# Side-chain swaps in a minibinder against an Azospirillum TPR protein

A tryptophan on one of the target's helices was the landmark of this site, with leucines, a methionine, a second tryptophan and several charged residues nearby. The target was a tetratricopeptide repeat protein from Azospirillum, possibly just one domain of it.

Target sequence: LKAAIGSPTPSPAGNPPVADGDRAAALDACIALAERNRLDPVVHYRLGLLEEELGVGDPIAAFKRALYLDSDFALADYHLALAYWRRGKLAPAQRHFRNARATVAAHDATELVAEGGGLTVAELRSMIDLWFSGEEP

Starting binder, 87 residues: EDEDEEEEEELEEDEKDLPKFFENIQKAAEVLKKNKGSSPTLLYLFKLSLQNFLEILEVYSQKYKNNPKFDFEKYYDGAQEILDIFQ

All structures and outcomes here were computed rather than measured, so real binding may differ. Each design added a few binder swaps to the best sequence so far, called the template.

## 1. D17G, L45N and I56S

In the binder's first helix, D17 grazed target L90. In its second, L45 lay against target L119 and M127, and I56 against target W85. The swaps were predicted to be very unfavorable for binding.

The model could not place the variant reliably, and the template stayed. Two greasy contact residues had turned polar while glycine may have loosened a helix, and any of these could have been responsible.

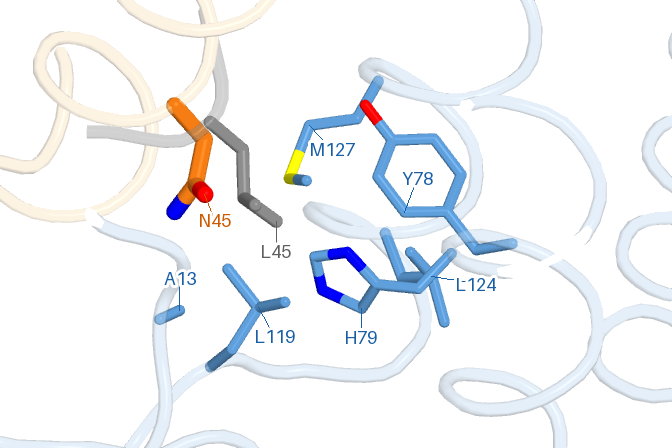
L45N near target Y78, L119 and M127, with the old side chain gray, the new one orange and target residues blue. Throughout, dashed lines are the polar contacts of just the one model drawn; the text goes by what most predictions agree on, which may be fewer bonds.

## 2. E9Y and F21Q

Binder E9 sat in a loop without a lasting contact, while F21, in the first helix, rested on target W85 and W131. The expected effect was to weaken binding.

Again no dependable pose emerged, and the swaps were dropped. F21Q was the likelier cause, since glutamine is a poor substitute for a phenyl ring against two tryptophans.

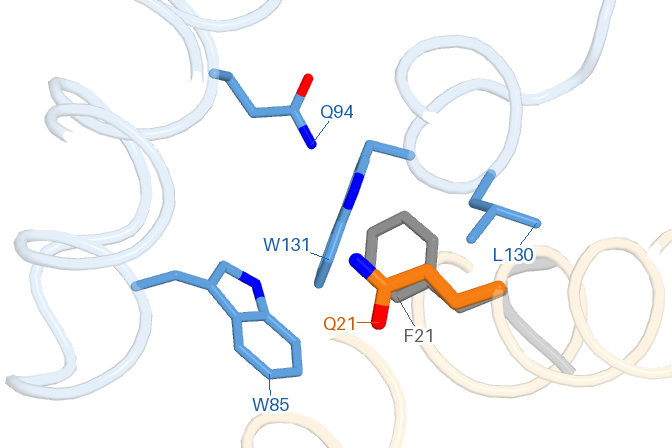
F21Q with target W85, L130 and W131.

## 3. L42F, N52Y and I56V

Along the second helix, L42 touched target E123 and M127, N52 brushed target L82, W85 and R86, and I56 met W85. Against the template, the predicted advantage went to the variant, which became the new template.

The pose shifted. F42 added target L119, and V56 added R86. Y52 packed against L82 and R86 and hydrogen-bonded to R86 and, through backbone, to W85. Binder E15 and L18 picked up target L90 and binder A28 reached target L130, though binder L45 left L119. The larger rings plausibly covered more surface, but no swap was tested alone.

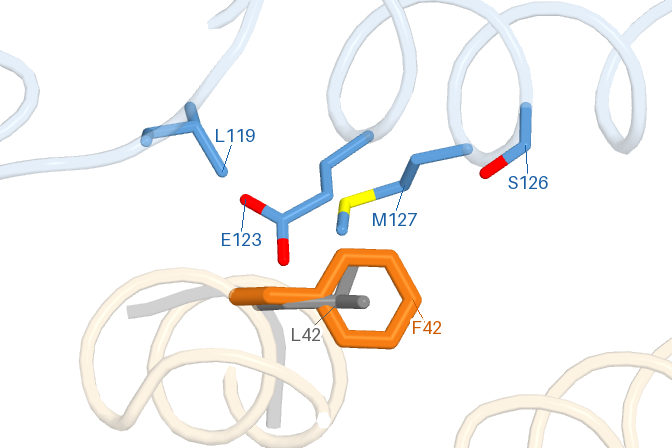
L42F with target L119, E123, S126 and M127.

## 4. D14E, E55D and V56I

D14, in the first helix, skimmed target L90 and A91. E55 formed a salt bridge with target R86, and V56 touched W85 and R86. The modelled interface came out plausibly less stable, so the template was kept.

E14 packed on L90 and A91, but D55 had no regular partner and I56 retained only W85. Binder L48 gained target L82, while binder S39 lost a backbone hydrogen bond to target E123. Loosening the hold on R86 may have cost more than was gained.

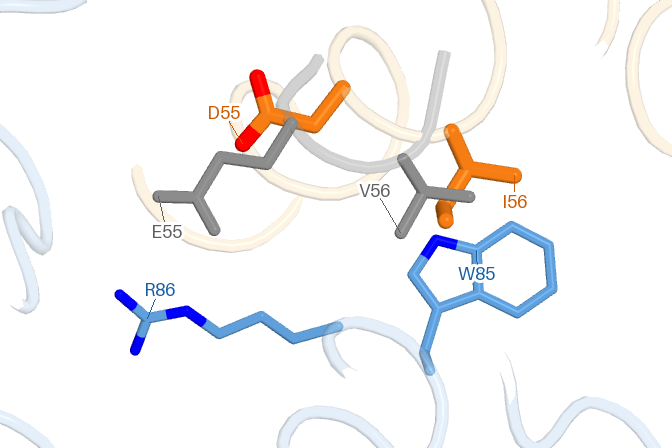
V56I and E55D with target W85 and R86.

## 5. K20R, F42M and V56L

K20, in the first helix, leaned on target S133. F42 covered target L119, E123 and M127, and V56 met target W85 and R86. The model's verdict was probably a worse binder, and the swaps were discarded.

R20 only grazed target S133 and E135, M42 lost L119, and L56 lost R86. Every swapped position gave up some packing, so the cost may have been shared.

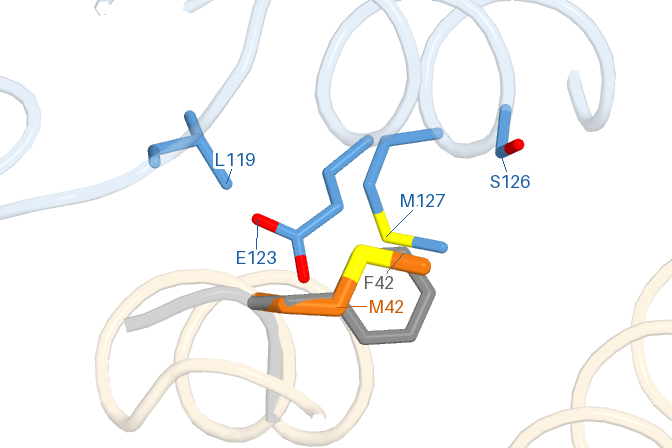
F42M with target L119, E123, S126 and M127.

## 6. S38A and S49V

S38, in the loop before the second helix, hardly touched target E123. Within that helix, S49 hydrogen-bonded to target Y78. The pair was predicted to be highly favorable for binding and was carried forward.

A38 remained marginal, whereas V49 packed against target M127 and W131. As the pose adjusted, binder D14, F21 and F42 gained target L90, L130 and S126 respectively, and binder E15 and L18 lost contacts. S49V was not isolated, but nonpolar packing likely suited this greasy spot better than a hydroxyl did.

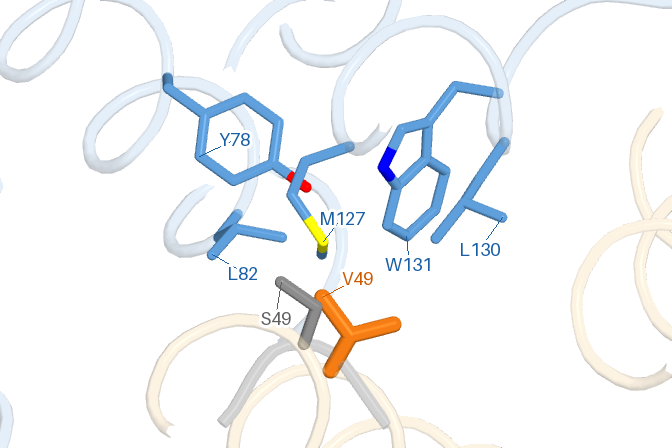
S49V with target Y78, L82, M127 and W131.

## 7. F42V, F46W and E55Y

F42 spanned target L119, E123, S126 and M127, F46 sat on M127, and E55 paired with target R86. These second-helix swaps were expected to weaken binding sharply and were not kept.

V42 held only L119, W46 added target L130, and Y55 traded the salt bridge for target I5 and W85. The binder moved, gaining target G117 and L75, but its F21 left W85 and L130 and its N24 lost a hydrogen bond to target F132. Reshaping the second helix's face apparently unseated the first.

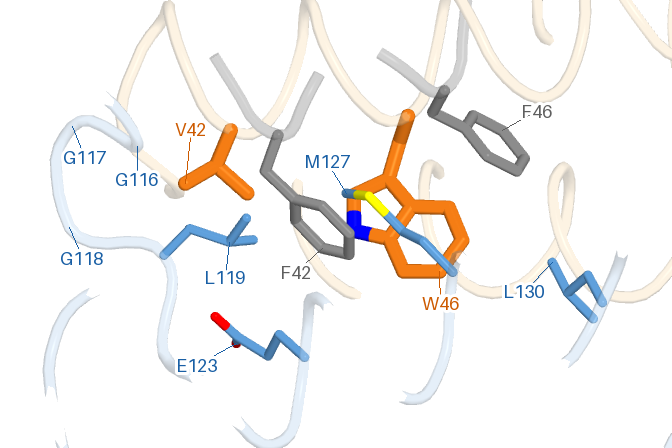
F42V and F46W near target L119, M127 and L130, with the old binder laid onto the new pose.

## 8. Y44R and E55D

Y44, in the second helix, had no consistent target contact, and E55 was paired with target R86. In the predicted comparison, the template won by a wide margin and stayed.

R44 found no partner, and D55 kept the salt bridge. In a shifted pose, binder V56 gained R86, N24 lost its hydrogen bond to the target's F132 backbone, and T41 stopped packing on target G116. The shorter acid may have pulled the binder out of position, but the contacts did not explain so large a drop.

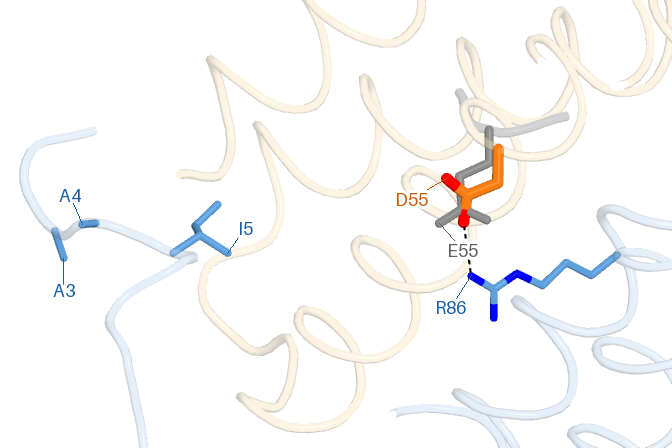
E55D with target R86, A3, A4 and I5.

## 9. E7R and D14E

E7, in the binder's N-terminal loop, brushed target K89, and D14 lay on target L90. The modelled interface was plausibly as stable as before, leaving the template in place.

R7 made no lasting contact. E14 stayed on L90 and added a hydrogen bond to target W85, which perhaps earned little at the interface's edge, where water competes.

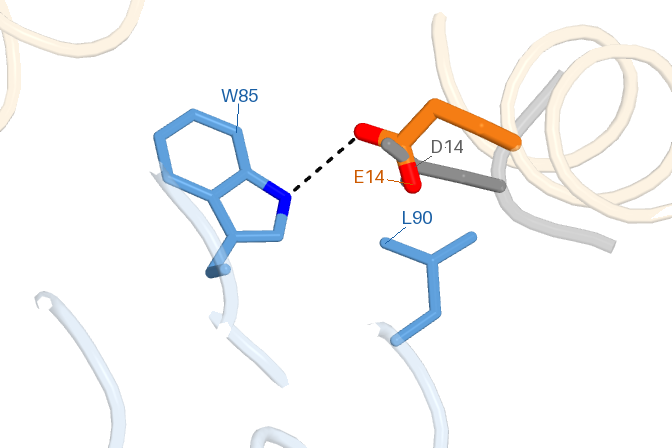
D14E with target W85 and L90.

## 10. E9M and D14E

Loop residue E9 had no regular partner, and D14 touched target L90. The prediction was probably a neutral change, and neither swap was adopted.

Neither M9 nor E14 held on to the target. That E14 behaved so differently with the same outcome suggested that its contacts mattered little.

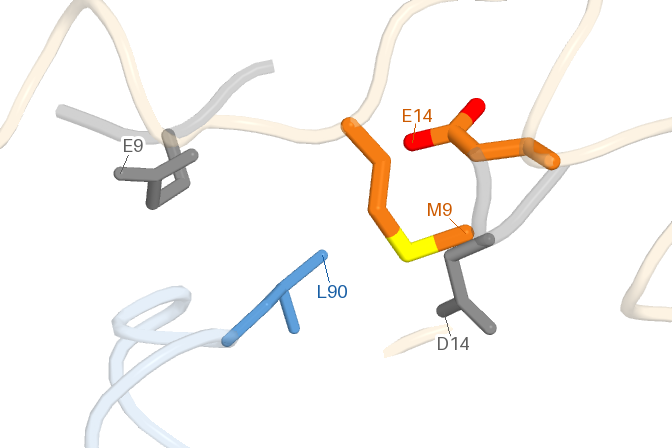
D14E and E9M, shown with target L90 and the old binder laid onto the new pose.

## 11. E6L and D14E

E6, in the same loop, rested on target A91, and D14 on target L90. The pair was predicted to be neutral for binding, so the template stood.

The pose shifted, with L6 leaving A91 and E14 remaining on L90. This acidic loop was probably too mobile for one leucine to anchor.

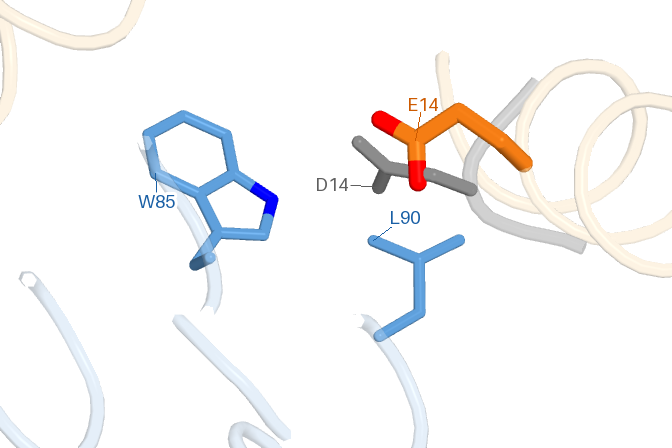
D14E beside target W85 and L90.

## 12. E6L, E7D and N24R

E6 touched target A91, and E7 skimmed target K89. N24, in the first helix, packed on target L130 and hydrogen-bonded to the backbone of L130 and F132. The swaps were expected to leave binding about as it was, and were not retained.

L6 and D7 were unengaged. R24 kept its hold on L130 and replaced the F132 hydrogen bond with packing on target F132 and S133. With the pose shifted, binder F46 gained L130 and D14 lost target L90. Arginine, also a hydrogen-bond donor, seemed able to stand in for asparagine.

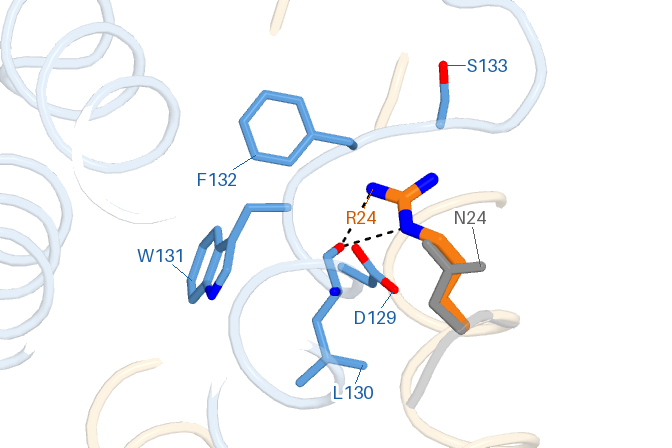
N24R with target L130, F132 and S133.

## 13. E10F, D14V and F42N

Loop residue E10 grazed target L90, D14 packed against it, and F42 covered target L119, E123, S126 and M127. The predicted comparison with the template was a tie, so nothing was carried forward.

F10 and V14 had no lasting contacts, and N42 kept only L119 and E123 in a shifted pose. The contacts did not explain why losing the ring cost so little, but an aromatic at 42 appeared not to be essential.

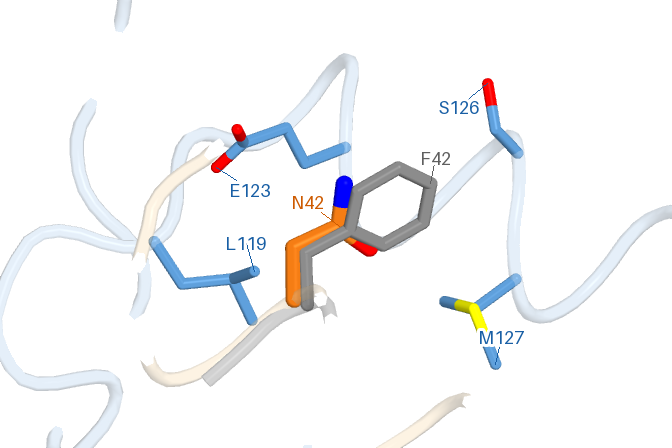
F42N with target L119, E123, S126 and M127.

## 14. D4A and F42D

D4, in the N-terminal loop, formed a salt bridge with target R95, and F42 lay across target L119, E123, S126 and M127. The predicted interface was plausibly far less stable, and the template remained.

No reliable pose was found. Since similarly sized asparagine had been tolerated at 42, repulsion between aspartate and target E123 was a reasonable suspect, although the loss of D4's charge could also have contributed.

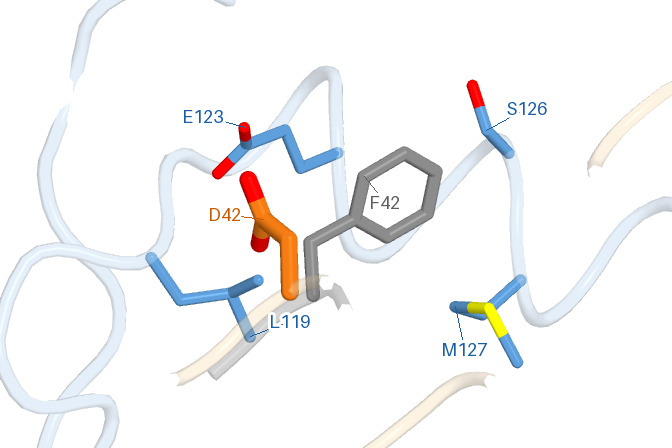
F42D near target L119, E123 and M127, with the variant laid onto the earlier design's pose.

## 15. F21L and N24I

F21 nestled against target W85, L130 and W131, while N24 hydrogen-bonded to the target backbone at L130 and F132. The model pointed to what was probably a much worse binder, and both swaps were dropped.

L21 kept only W85, and I24 touched W131 without hydrogen bonding. The pose moved, and binder L45 lost target M127, among other losses. The first helix probably needed the ring's breadth, a donor for the target's backbone, or both.

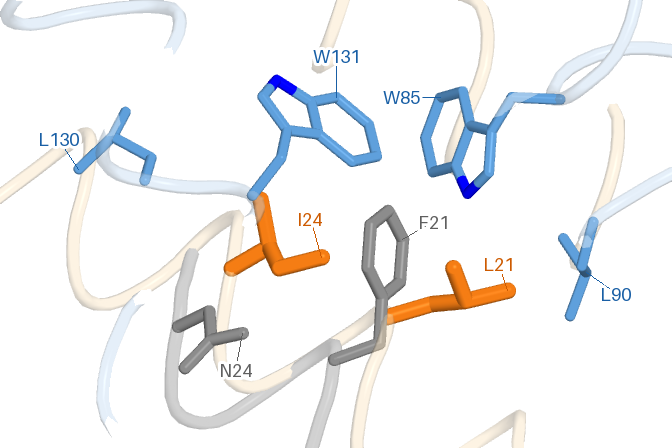
N24I and F21L near target W85, L130 and W131, with the old binder laid onto the new pose.

## 16. E7R and L45V

E7 lightly touched target K89, and L45, in the second helix, packed on target M127. The swaps were predicted to be strongly unfavorable for binding and were not kept.

R7 ended up near target R95, positive against positive. V45 touched target Y78 and M127, but the pose shifted and binder N24 lost its hydrogen bond to target F132. E7R had been tolerated in design 9, so the shorter, β-branched valine was the likelier cause, though repulsion may have added to it.

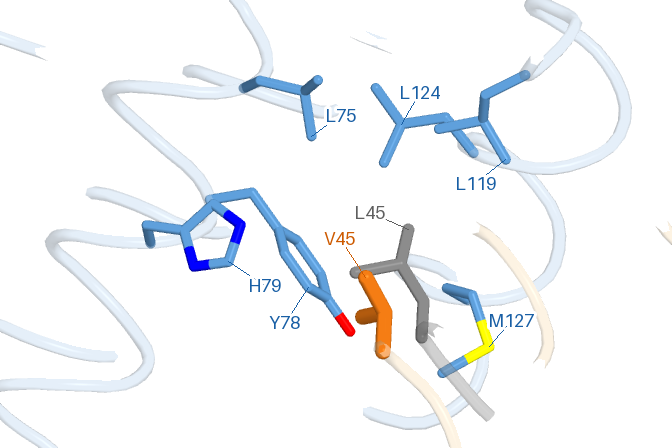
L45V with target Y78, L119, L124 and M127.

## What this target wanted

The best overall was design 6, carrying S38A, L42F, S49V, N52Y and I56V. It had a confidently modelled interface and was predicted to bind far better than the start.

Final sequence: EDEDEEEEEELEEDEKDLPKFFENIQKAAEVLKKNKGASPTFLYLFKLVLQYFLEVLEVYSQKYKNNPKFDFEKYYDGAQEILDIFQ

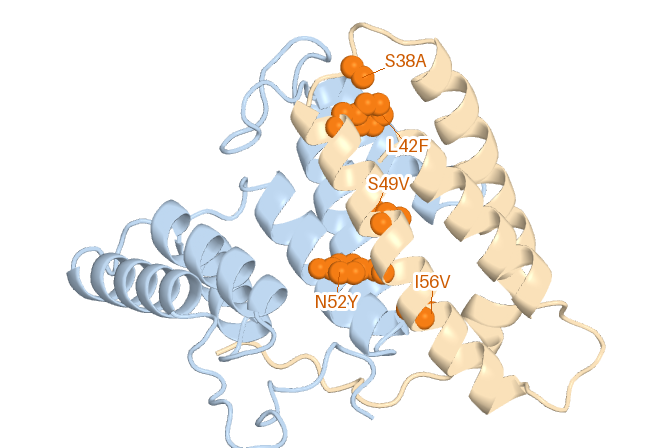
The final complex, with the target pale blue, the binder pale orange and side chains that differ from the start as orange spheres.

The predictions favored nonpolar cover for the target's W85, M127, L130 and W131. That came from the binder's phenylalanines at 21, 46 and 53, leucine at 45, valines at 49 and 56, and tyrosine at 52, which also reached target L82 and R86. Binder position 42 made its broadest contact as phenylalanine, though asparagine was tolerated.

Around that core, they favored a hydrogen-bond donor at binder position 24 for the target backbone and glutamate at 55 for target R86. Binder S39 and T41 supplied hydrogen bonds to target E123 and G116. Binder positions 6, 7, 9, 10 and 14 generally accepted swaps without predicted benefit.

With the caveat that swaps always came in groups, the predictions argued against smaller or polar side chains at binder positions 21 and 45, isoleucine at 24, replacing E55, enlarging V56, and an acid at 42 beside target E123.